# A nanobody against a HIT family hydrolase, side chain by side chain

The starting design is a nanobody that uses all three CDR loops and part of its framework to lie across a strand and a helix of its target, a HIT family hydrolase from Parvibaculaceae. Every structure and binding change here comes from computational prediction, not from the lab.

Target: MTWVFWQLAEWRLPQIKAESIAKPSPFETMAEDVWVAQTANAFAIEVVKEKLAPVHLLVISKERYATILDVPPEVRGEMINFAVDLARTYGVADSGFRLTTNTNPQGAQTVYHVHIHVIGGRQMGWLG

Starting nanobody: EVQLVESGGGLVQAGGSLRLSCVASGIIFDKDIGAWYRQPPGNERDWVATILADKRNEADSVKGRFTVSRDNAKNTLYLQMNSLEPEDTATYYCWDSDSGIWGQGTLVTVSS

The predicted pose of the binder on its target:
Amino acid sequence: MTWVFWQLAEWRLPQIKAESIAKPSPFETMAEDVWVAQTANAFAIEVVKEKLAPVHLLVISKERYATILDVPPEVRGEMINFAVDLARTYGVADSGFRLTTNTNPQGAQTVYHVHIHVIGGRQMGWLG
Amino acid sequence: EVQLVESGGGLVQAGGSLRLSCVASGIIFDKDIGAWYRQPPGNERDWVATILADKRNEADSVKGRFTVSRDNAKNTLYLQMNSLEPEDTATYYCWDSDSGIWGQGTLVTVSS
Repeated sequence: MTWVFWQLAEWRLPQIKAESIAKPSPFETMAEDVWVAQTANAFAIEVVKEKLAPVHLLVISKERYATILDVPPEVRGEMINFAVDLARTYGVADSGFRLTTNTNPQGAQTVYHVHIHVIGGRQMGWLG
Repeated sequence: EVQLVESGGGLVQAGGSLRLSCVASGIIFDKDIGAWYRQPPGNERDWVATILADKRNEADSVKGRFTVSRDNAKNTLYLQMNSLEPEDTATYYCWDSDSGIWGQGTLVTVSS
């Protein structure tokens, strides 16, 4: 069951893009009380379900941009700086952390509202 | 419209203590990252400490000696600096993540 469901999701990544864009973003309907931090143009939440590491945050743009390609350069920079500040605050800056933002179907993006993962607190595996 | 004003700097002997304050003219929210940075003479600005709600962290070079805190009722960020060393000599700046604004800085000079 899980194997078959997982395989179908990968093959459907282009259609998942179209479906996500056509719907309200799940990040737009979030109550602000789940925000753990904010900047002028971004907010952060802690990932609760299916965490990739002991520290797993999402940095999310307040304005909906579908992909990182659509984000104005100054907001893009603000989001990266914010992610670094969060890594420091959560105590993973010296031990190490990974920033990841998926873009478009081959990048395995599933939610078309730009977000950056901050992942740390354990040994990360190699990319690829 | 929002201003951050640092104070509490000055000349202090090695081993001494200072408490820096950063007062905001506007409201600082508990979901903002408050931070202290310092710029030693002739060098770039270095991160010193951050606070976000109840979470805090300080740079390894000052950990155990410096403590960041915040009083949201007073819109004030603090840096308690103990066991000061000559290498702590710098202009200290506060920063707020929501406004993206720096203060004007307060000079700390630690004499040997």

Residues are numbered sequentially along each chain, without an antibody numbering scheme.

At the strand, the nanobody's K31 rests against target W35 and A37 and hydrogen-bonds to the backbone of E32 and W35. Its own backbone pairs with target Q38. From CDR3, S97 bonds to the Q38 backbone and D98 pairs backbones with target A40.

At the helix, the nanobody's I33 sits against target F82, D85 and L86, while its W95 meets D85. Framework residues Y37 and W47 engage target R88, and CDR2 covers the target from R88 to Y90. Each mutant is compared with the parent, the best design up to that point.

## CDR2 and the helix face

L52P comes out far behind in the prediction. The parent's leucine spans target A37 and T89, linking strand and helix, whereas the mutant has no reliable placement. Proline has less reach and restricts the backbone, either of which could disturb CDR2.

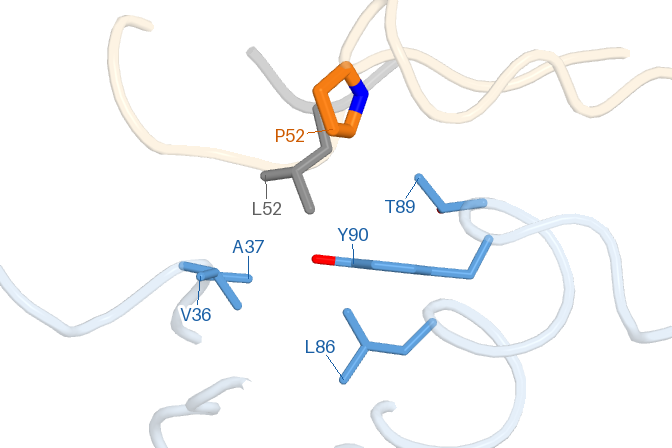
L52P overlaid on the parent's pose near target A37, L86 and T89, with the old side chain gray, the new one orange and target residues blue. Dashes in these pictures mark polar contacts in a single prediction; the text counts only contacts that most of the models share.

With I33V/K55Y, predicted binding is much weaker. Valine trims the side chain lying against target F82, D85 and L86, and tyrosine puts a rigid ring where lysine meets target Y90. The complex becomes uncertain, and either mutation could be responsible.

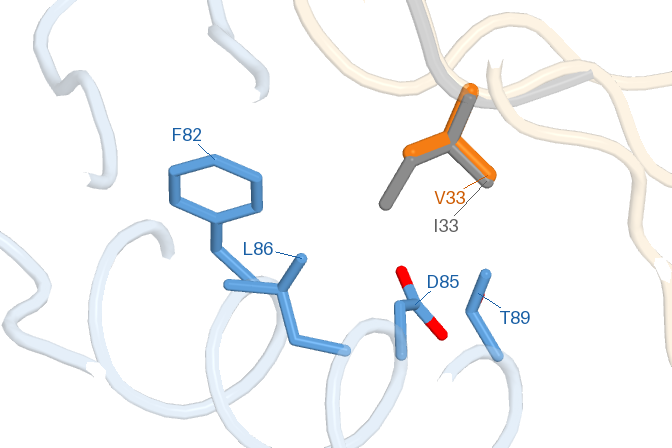
I33V overlaid on the parent's pose, beside target F82, D85, L86 and T89.

L52Y/K55M is predicted to be very damaging. It enlarges the residue between target A37 and T89 and removes the charge beside Y90. Crowding is plausible, but there is no dependable pose to confirm it.

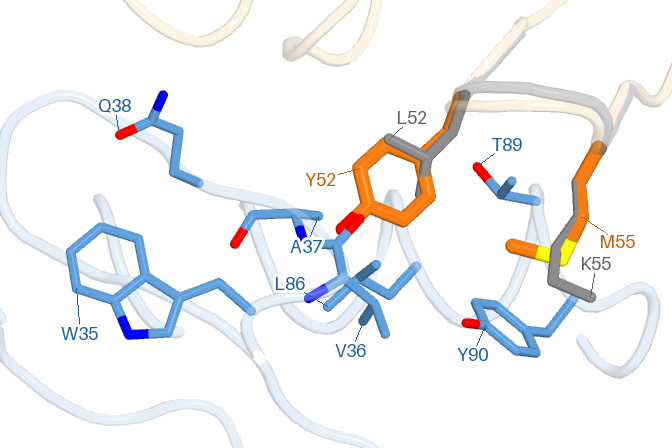
L52Y/K55M overlaid on the parent's pose, with target residues including A37, T89 and Y90.

F29Y/T50S comes out ahead in the prediction and becomes the parent. F29 only grazes target Q38, and Y29 makes no lasting contact. Serine at 50 drops a methyl group but keeps the hydroxyl and its hydrogen bond to target T89, which now rests against the nanobody's N57 instead of L52. CDR2 may be settling differently on the helix, though the two mutations' contributions cannot be separated.

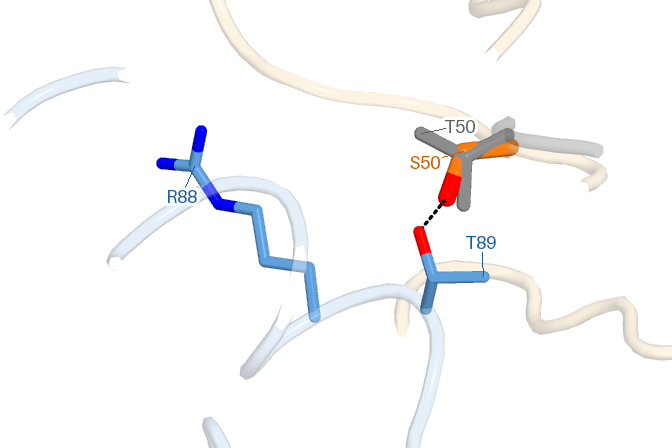
T50S beside target R88 and T89.

Predicted binding is far weaker for I33P. Isoleucine offers a branched, nonpolar surface to target F82, D85 and L86, and with proline the nanobody cannot be placed with confidence. Lost packing and a distorted CDR1 are both possible causes.

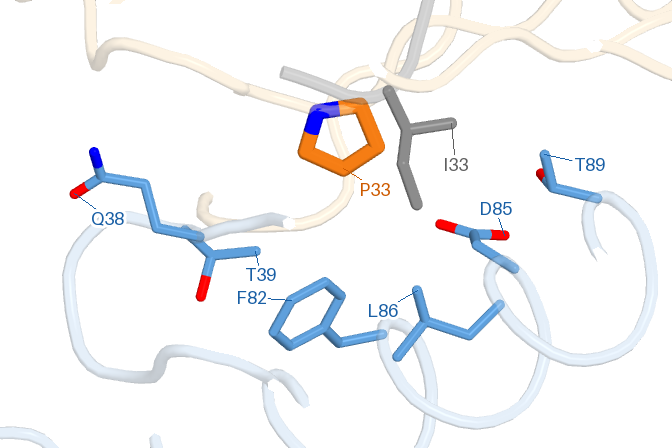
I33P among target residues including F82, D85 and L86.

N57D/S97Q falls far behind in the prediction. Both original side chains hydrogen-bond to the target's backbone, N57 at R88 and S97 at Q38, and the mutant finds no convincing fit. Aspartate lacks asparagine's hydrogen-bond donor, and glutamine may be too long to reproduce serine's bond.

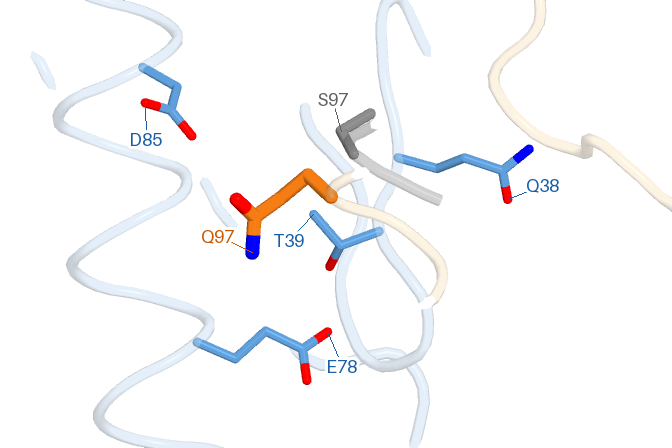
S97Q overlaid on the parent's pose, near target Q38, T39, E78 and D85.

## The flanks at target Q38 and Y90

D98L is predicted to be advantageous and is carried forward. The backbone bond to target A40 survives, and leucine adds packing against Q38. Glutamine has a polar tip but a hydrocarbon stem, so a nonpolar neighbor can suit it. Here the gain belongs to a single mutation.

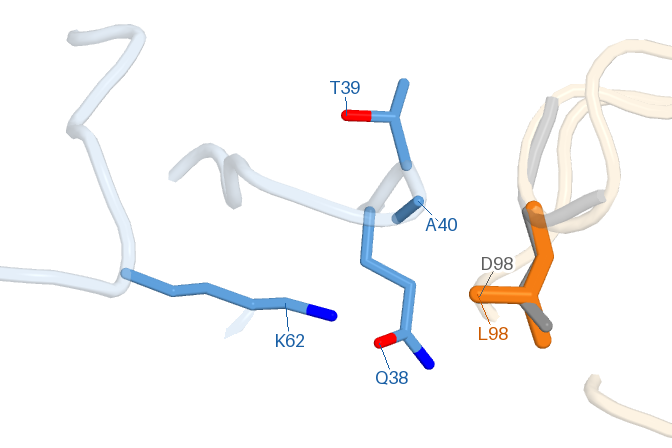
D98L with target Q38, T39, A40 and K62.

G34F/K55L gives stronger predicted binding, and both mutations join the parent. Position 34 has no stable target contact before or after. Leucine at 55 keeps lysine's contact with target Y90 and also covers T89. In CDR1, K31 gains packing on target A37 and Q38, and D32 gains a hydrogen bond to Q38. Leucine may fit the end of the helix better, or F34 may reshape CDR1 indirectly, or both.

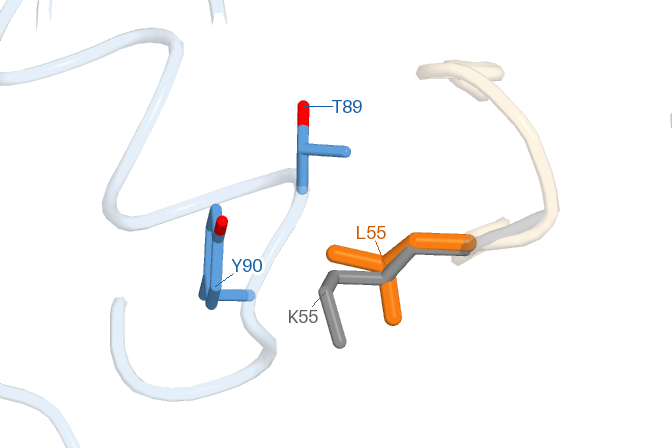
K55L beside target T89 and Y90.

S97R/G100D is predicted to be tolerated, with no clear gain, so the parent stays. Arginine gives up the bond to the target's Q38 backbone, lies against T39 and F82, and forms a salt bridge with D85. D100 makes no steady contact. The nanobody's K31 and Y37 gain hydrogen bonds, but the CDR1 contacts just acquired at target A37 and Q38 disappear. Gains and losses seem to cancel.

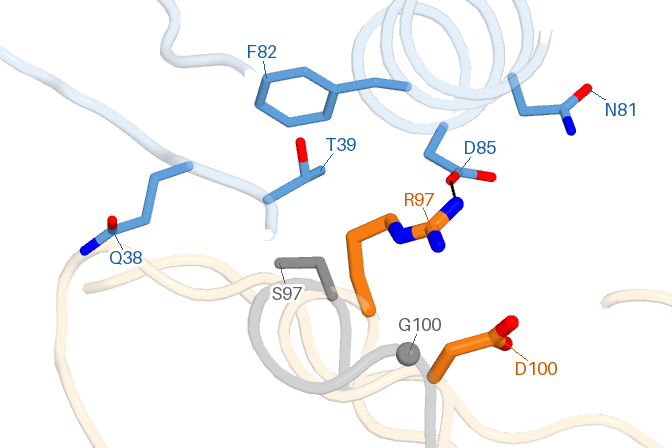
S97R/G100D with target Q38, T39, N81, F82 and D85.

D32W/L55I comes out behind in the prediction. Tryptophan replaces a hydrogen bond to target Q38 with packing, while isoleucine still touches T89 and Y90. K31 and Y37 again gain hydrogen bonds, but K31 loses packing on target A37 and Q38, and S50 loses its bond to T89. Both flanks change, so the cost could arise at either.

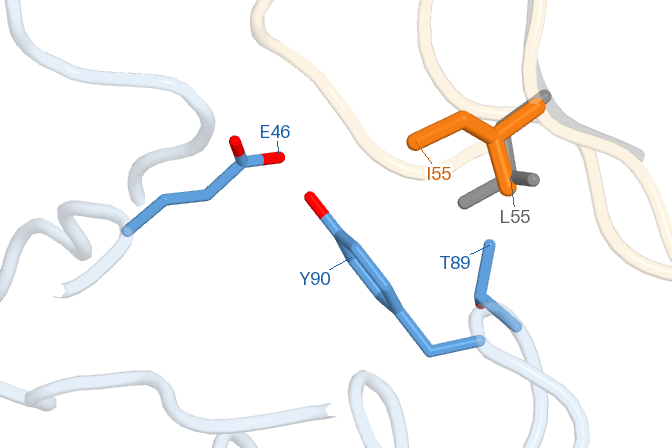
L55I near target E46, T89 and Y90.

For S50T/L98T, predicted binding is much weaker. T50 keeps serine's contacts with target T89, although T89 shifts from the nanobody's N57 back to L52. T98 only brushes the target, losing both the Q38 packing and the backbone bond to A40, and K31 also loses its packing on Q38. A loosened CDR3 is a reasonable explanation, but the restored methyl at 50 may contribute.

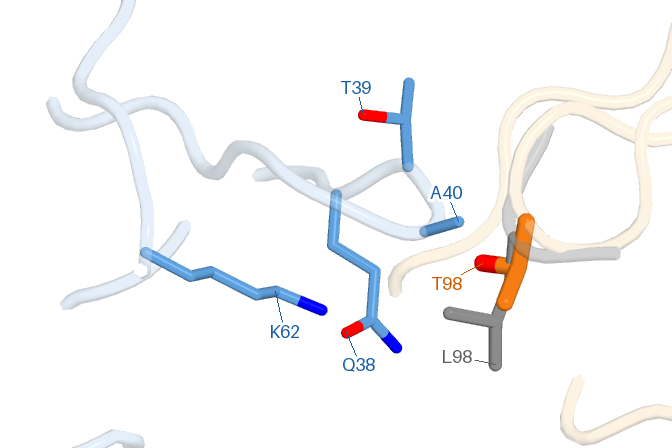
L98T with target Q38, T39, A40 and K62.

## Along the strand

K31D/N57D is predicted to be severely damaging. The parent's long lysine runs along target W35 through Q38 and bonds to the E32 backbone, while N57 holds the helix at R88 and T89. No trustworthy pose emerges for the mutant. Aspartate at 31 would shorten that reach and bring negative charge toward target E32 and D33, and at 57 it could forfeit the bond to the target's backbone.

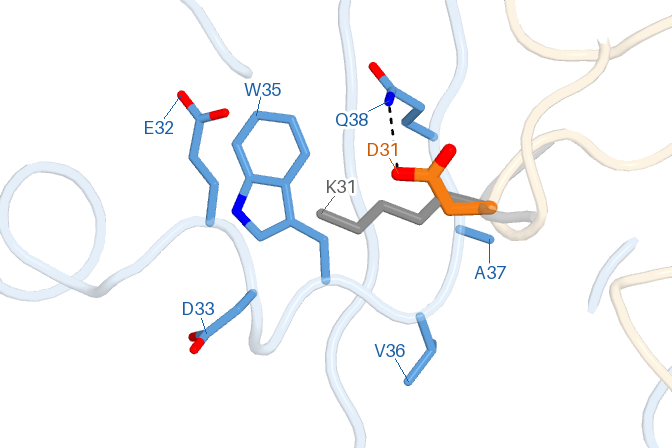
K31D near target E32, D33 and W35 through Q38.

L52Y on its own lands far behind in the prediction. Leucine rests on target A37 in this parent, and tyrosine leaves the binding mode unresolved. The ring is therefore harmful even without K55M. Together with the proline result, this suggests a space that suits leucine's size and shape.

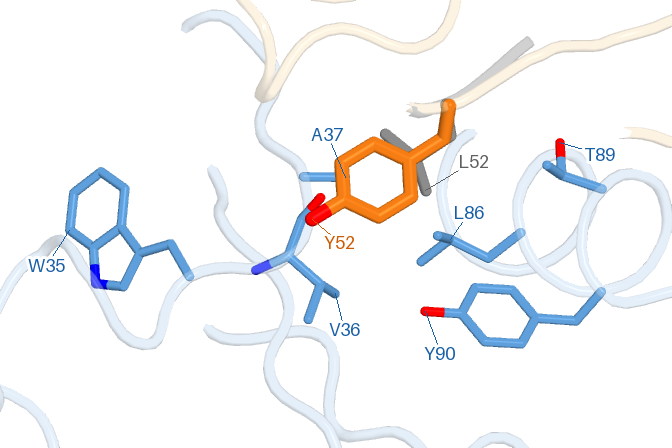
L52Y among target residues including A37, L86, T89 and Y90.

S50T/S97L weakens predicted binding sharply. T50 touches target T89 without hydrogen-bonding to it, and L97 exchanges the Q38 backbone bond for contact with target T39 and F82. L52 regains T89, but CDR1 loses packing on target A37 and Q38, along with D32's hydrogen bond. The added nonpolar contact apparently cannot cover these losses.

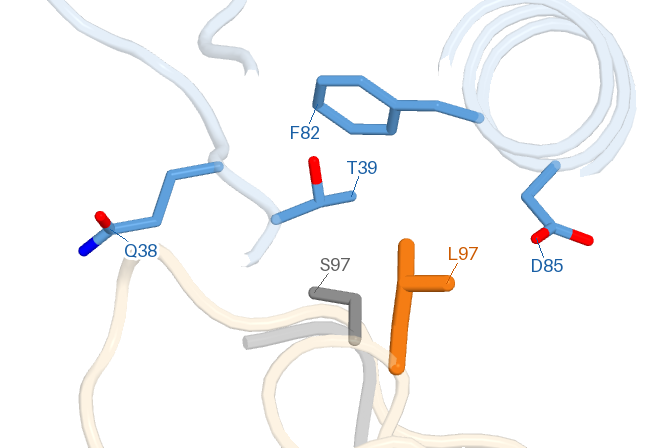
S97L with target Q38, T39, F82 and D85.

S97I also comes out behind in the prediction. Isoleucine reaches target T39, F82 and D85, but has no hydroxyl to offer the Q38 backbone. Although Y37 gains a bond to target R88, K31's packing and D32's bond at Q38 are lost, as is S50's bond to T89. Larger residues at 97 seem to unsettle the contacts around Q38, a cost that arginine may have offset with its salt bridge.

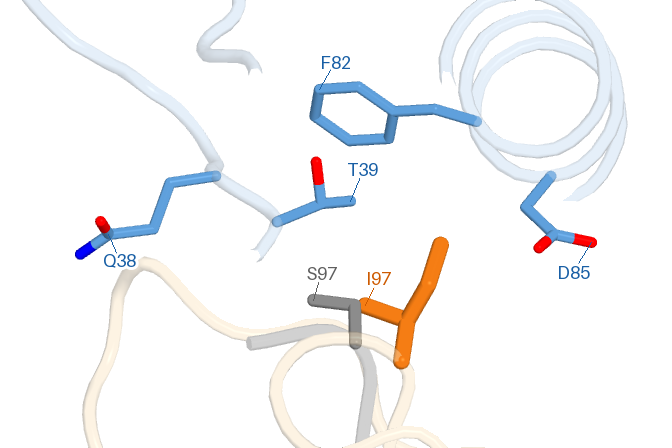
S97I with target Q38, T39, F82 and D85.

K31Q/L98W is predicted to be highly damaging. Both positions keep their backbone pairing, and glutamine still bonds to target E32 and adds a bond to W35. However, Q31 lacks lysine's packing on target V36 and Q38, and W98 leans on T39 instead of Q38. Reduced coverage of Q38 or the lost positive charge may matter, though the contacts only partly explain so large a drop.

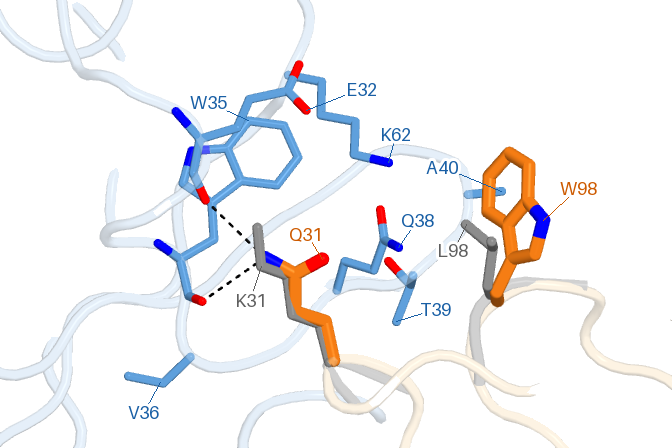
K31Q/L98W with target residues including E32, W35, Q38, T39 and A40.

## The helix from target D85 to Y90

W95R comes out about level in the prediction and is not adopted. Tryptophan lies against target D85, whereas arginine hardly reaches it and forms no salt bridge despite the opposite charge. I33 gains contact with target A37, while some contacts at Q38 and T89 vanish. The contacts do not explain why this costs so little.

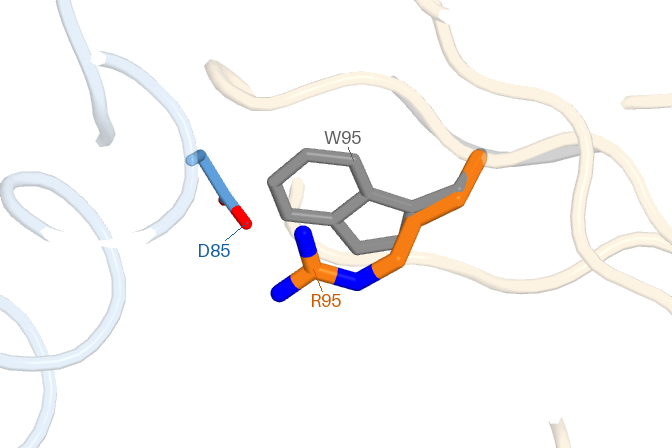
W95R beside target D85.

Predicted binding is weaker with L55F. Leucine covers both target T89 and Y90, but phenylalanine touches only Y90, and S50 loses its hydrogen bond to T89. A flat ring appears to follow this surface less well than leucine does, even with an aromatic partner available.

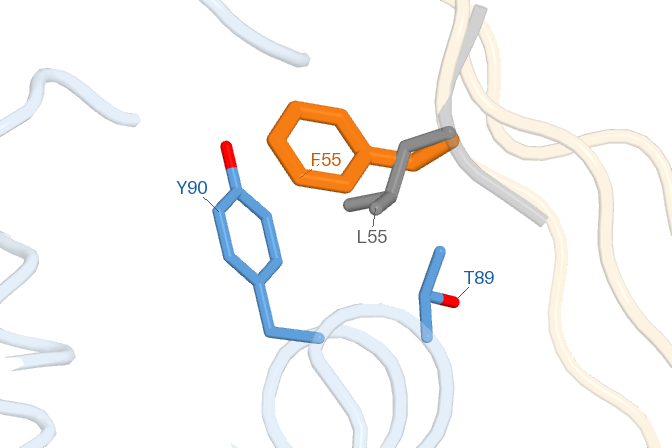
L55F beside target T89 and Y90.

I33L/L98F finishes behind the parent in the prediction. F98 keeps the backbone bond and spreads across target Q38, T39 and A40, but L33 retains only D85, losing F82 and L86. K31 moves its side-chain bond from target E32 to W35 and loses packing on V36 and Q38. Isoleucine's branching may matter for reaching the helix's nonpolar residues, although this pair does not isolate it.

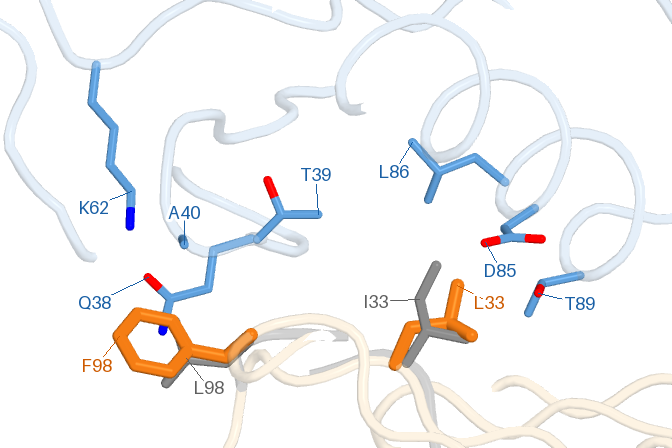
I33L/L98F with target residues including Q38, T39, A40, D85 and L86.

## What this target wants

The best design carries F29Y/G34F/T50S/K55L/D98L. It comes out far ahead of the starting nanobody in the prediction, with a confidently modelled interface.

Final nanobody: EVQLVESGGGLVQAGGSLRLSCVASGIIYDKDIFAWYRQPPGNERDWVASILADLRNEADSVKGRFTVSRDNAKNTLYLQMNSLEPEDTATYYCWDSLSGIWGQGTLVTVSS

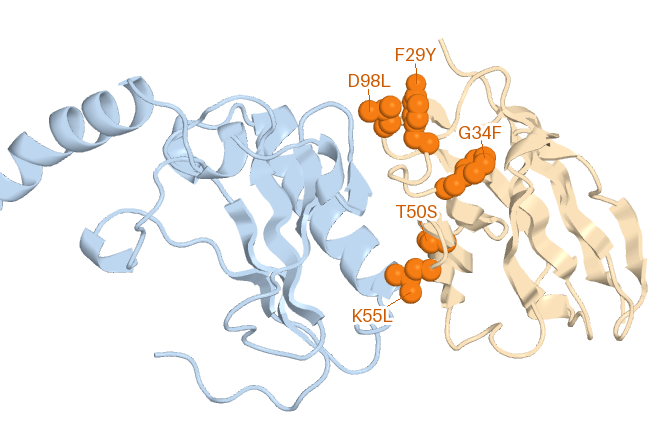
The whole final complex, with the target pale blue, the nanobody pale orange and side chains that differ from the start as orange spheres.

Along the strand, the predictions favor backbone pairing with target Q38 and A40, with side chains gathered around Q38. On the nanobody, that means a long, positive lysine at 31, a hydrogen-bonding aspartate at 32, a small serine at 97 and a leucine at 98, the one improvement traced to a single mutation.

Toward the helix, they favor medium-sized aliphatic residues: isoleucine at 33 against target F82 and L86, leucine at 52 against the neighboring strand's A37, and leucine at 55 over T89 and Y90. Serine at 50 and asparagine at 57 supply hydrogen bonds to target T89 and R88. The preferences at 31, 32, 50 and 57 rest on paired mutations and are less certain. The nanobody's Y29 and F34 have no established role, and position 95 accepts arginine as well as tryptophan.

The predictions argue against proline at 33 or 52, aromatic rings at 52 or 55, larger nonpolar residues at 97 and, more tentatively, aspartate at 31 or 57. They favor new packing that leaves the hydrogen bonds to target Q38, A40 and T89 in place.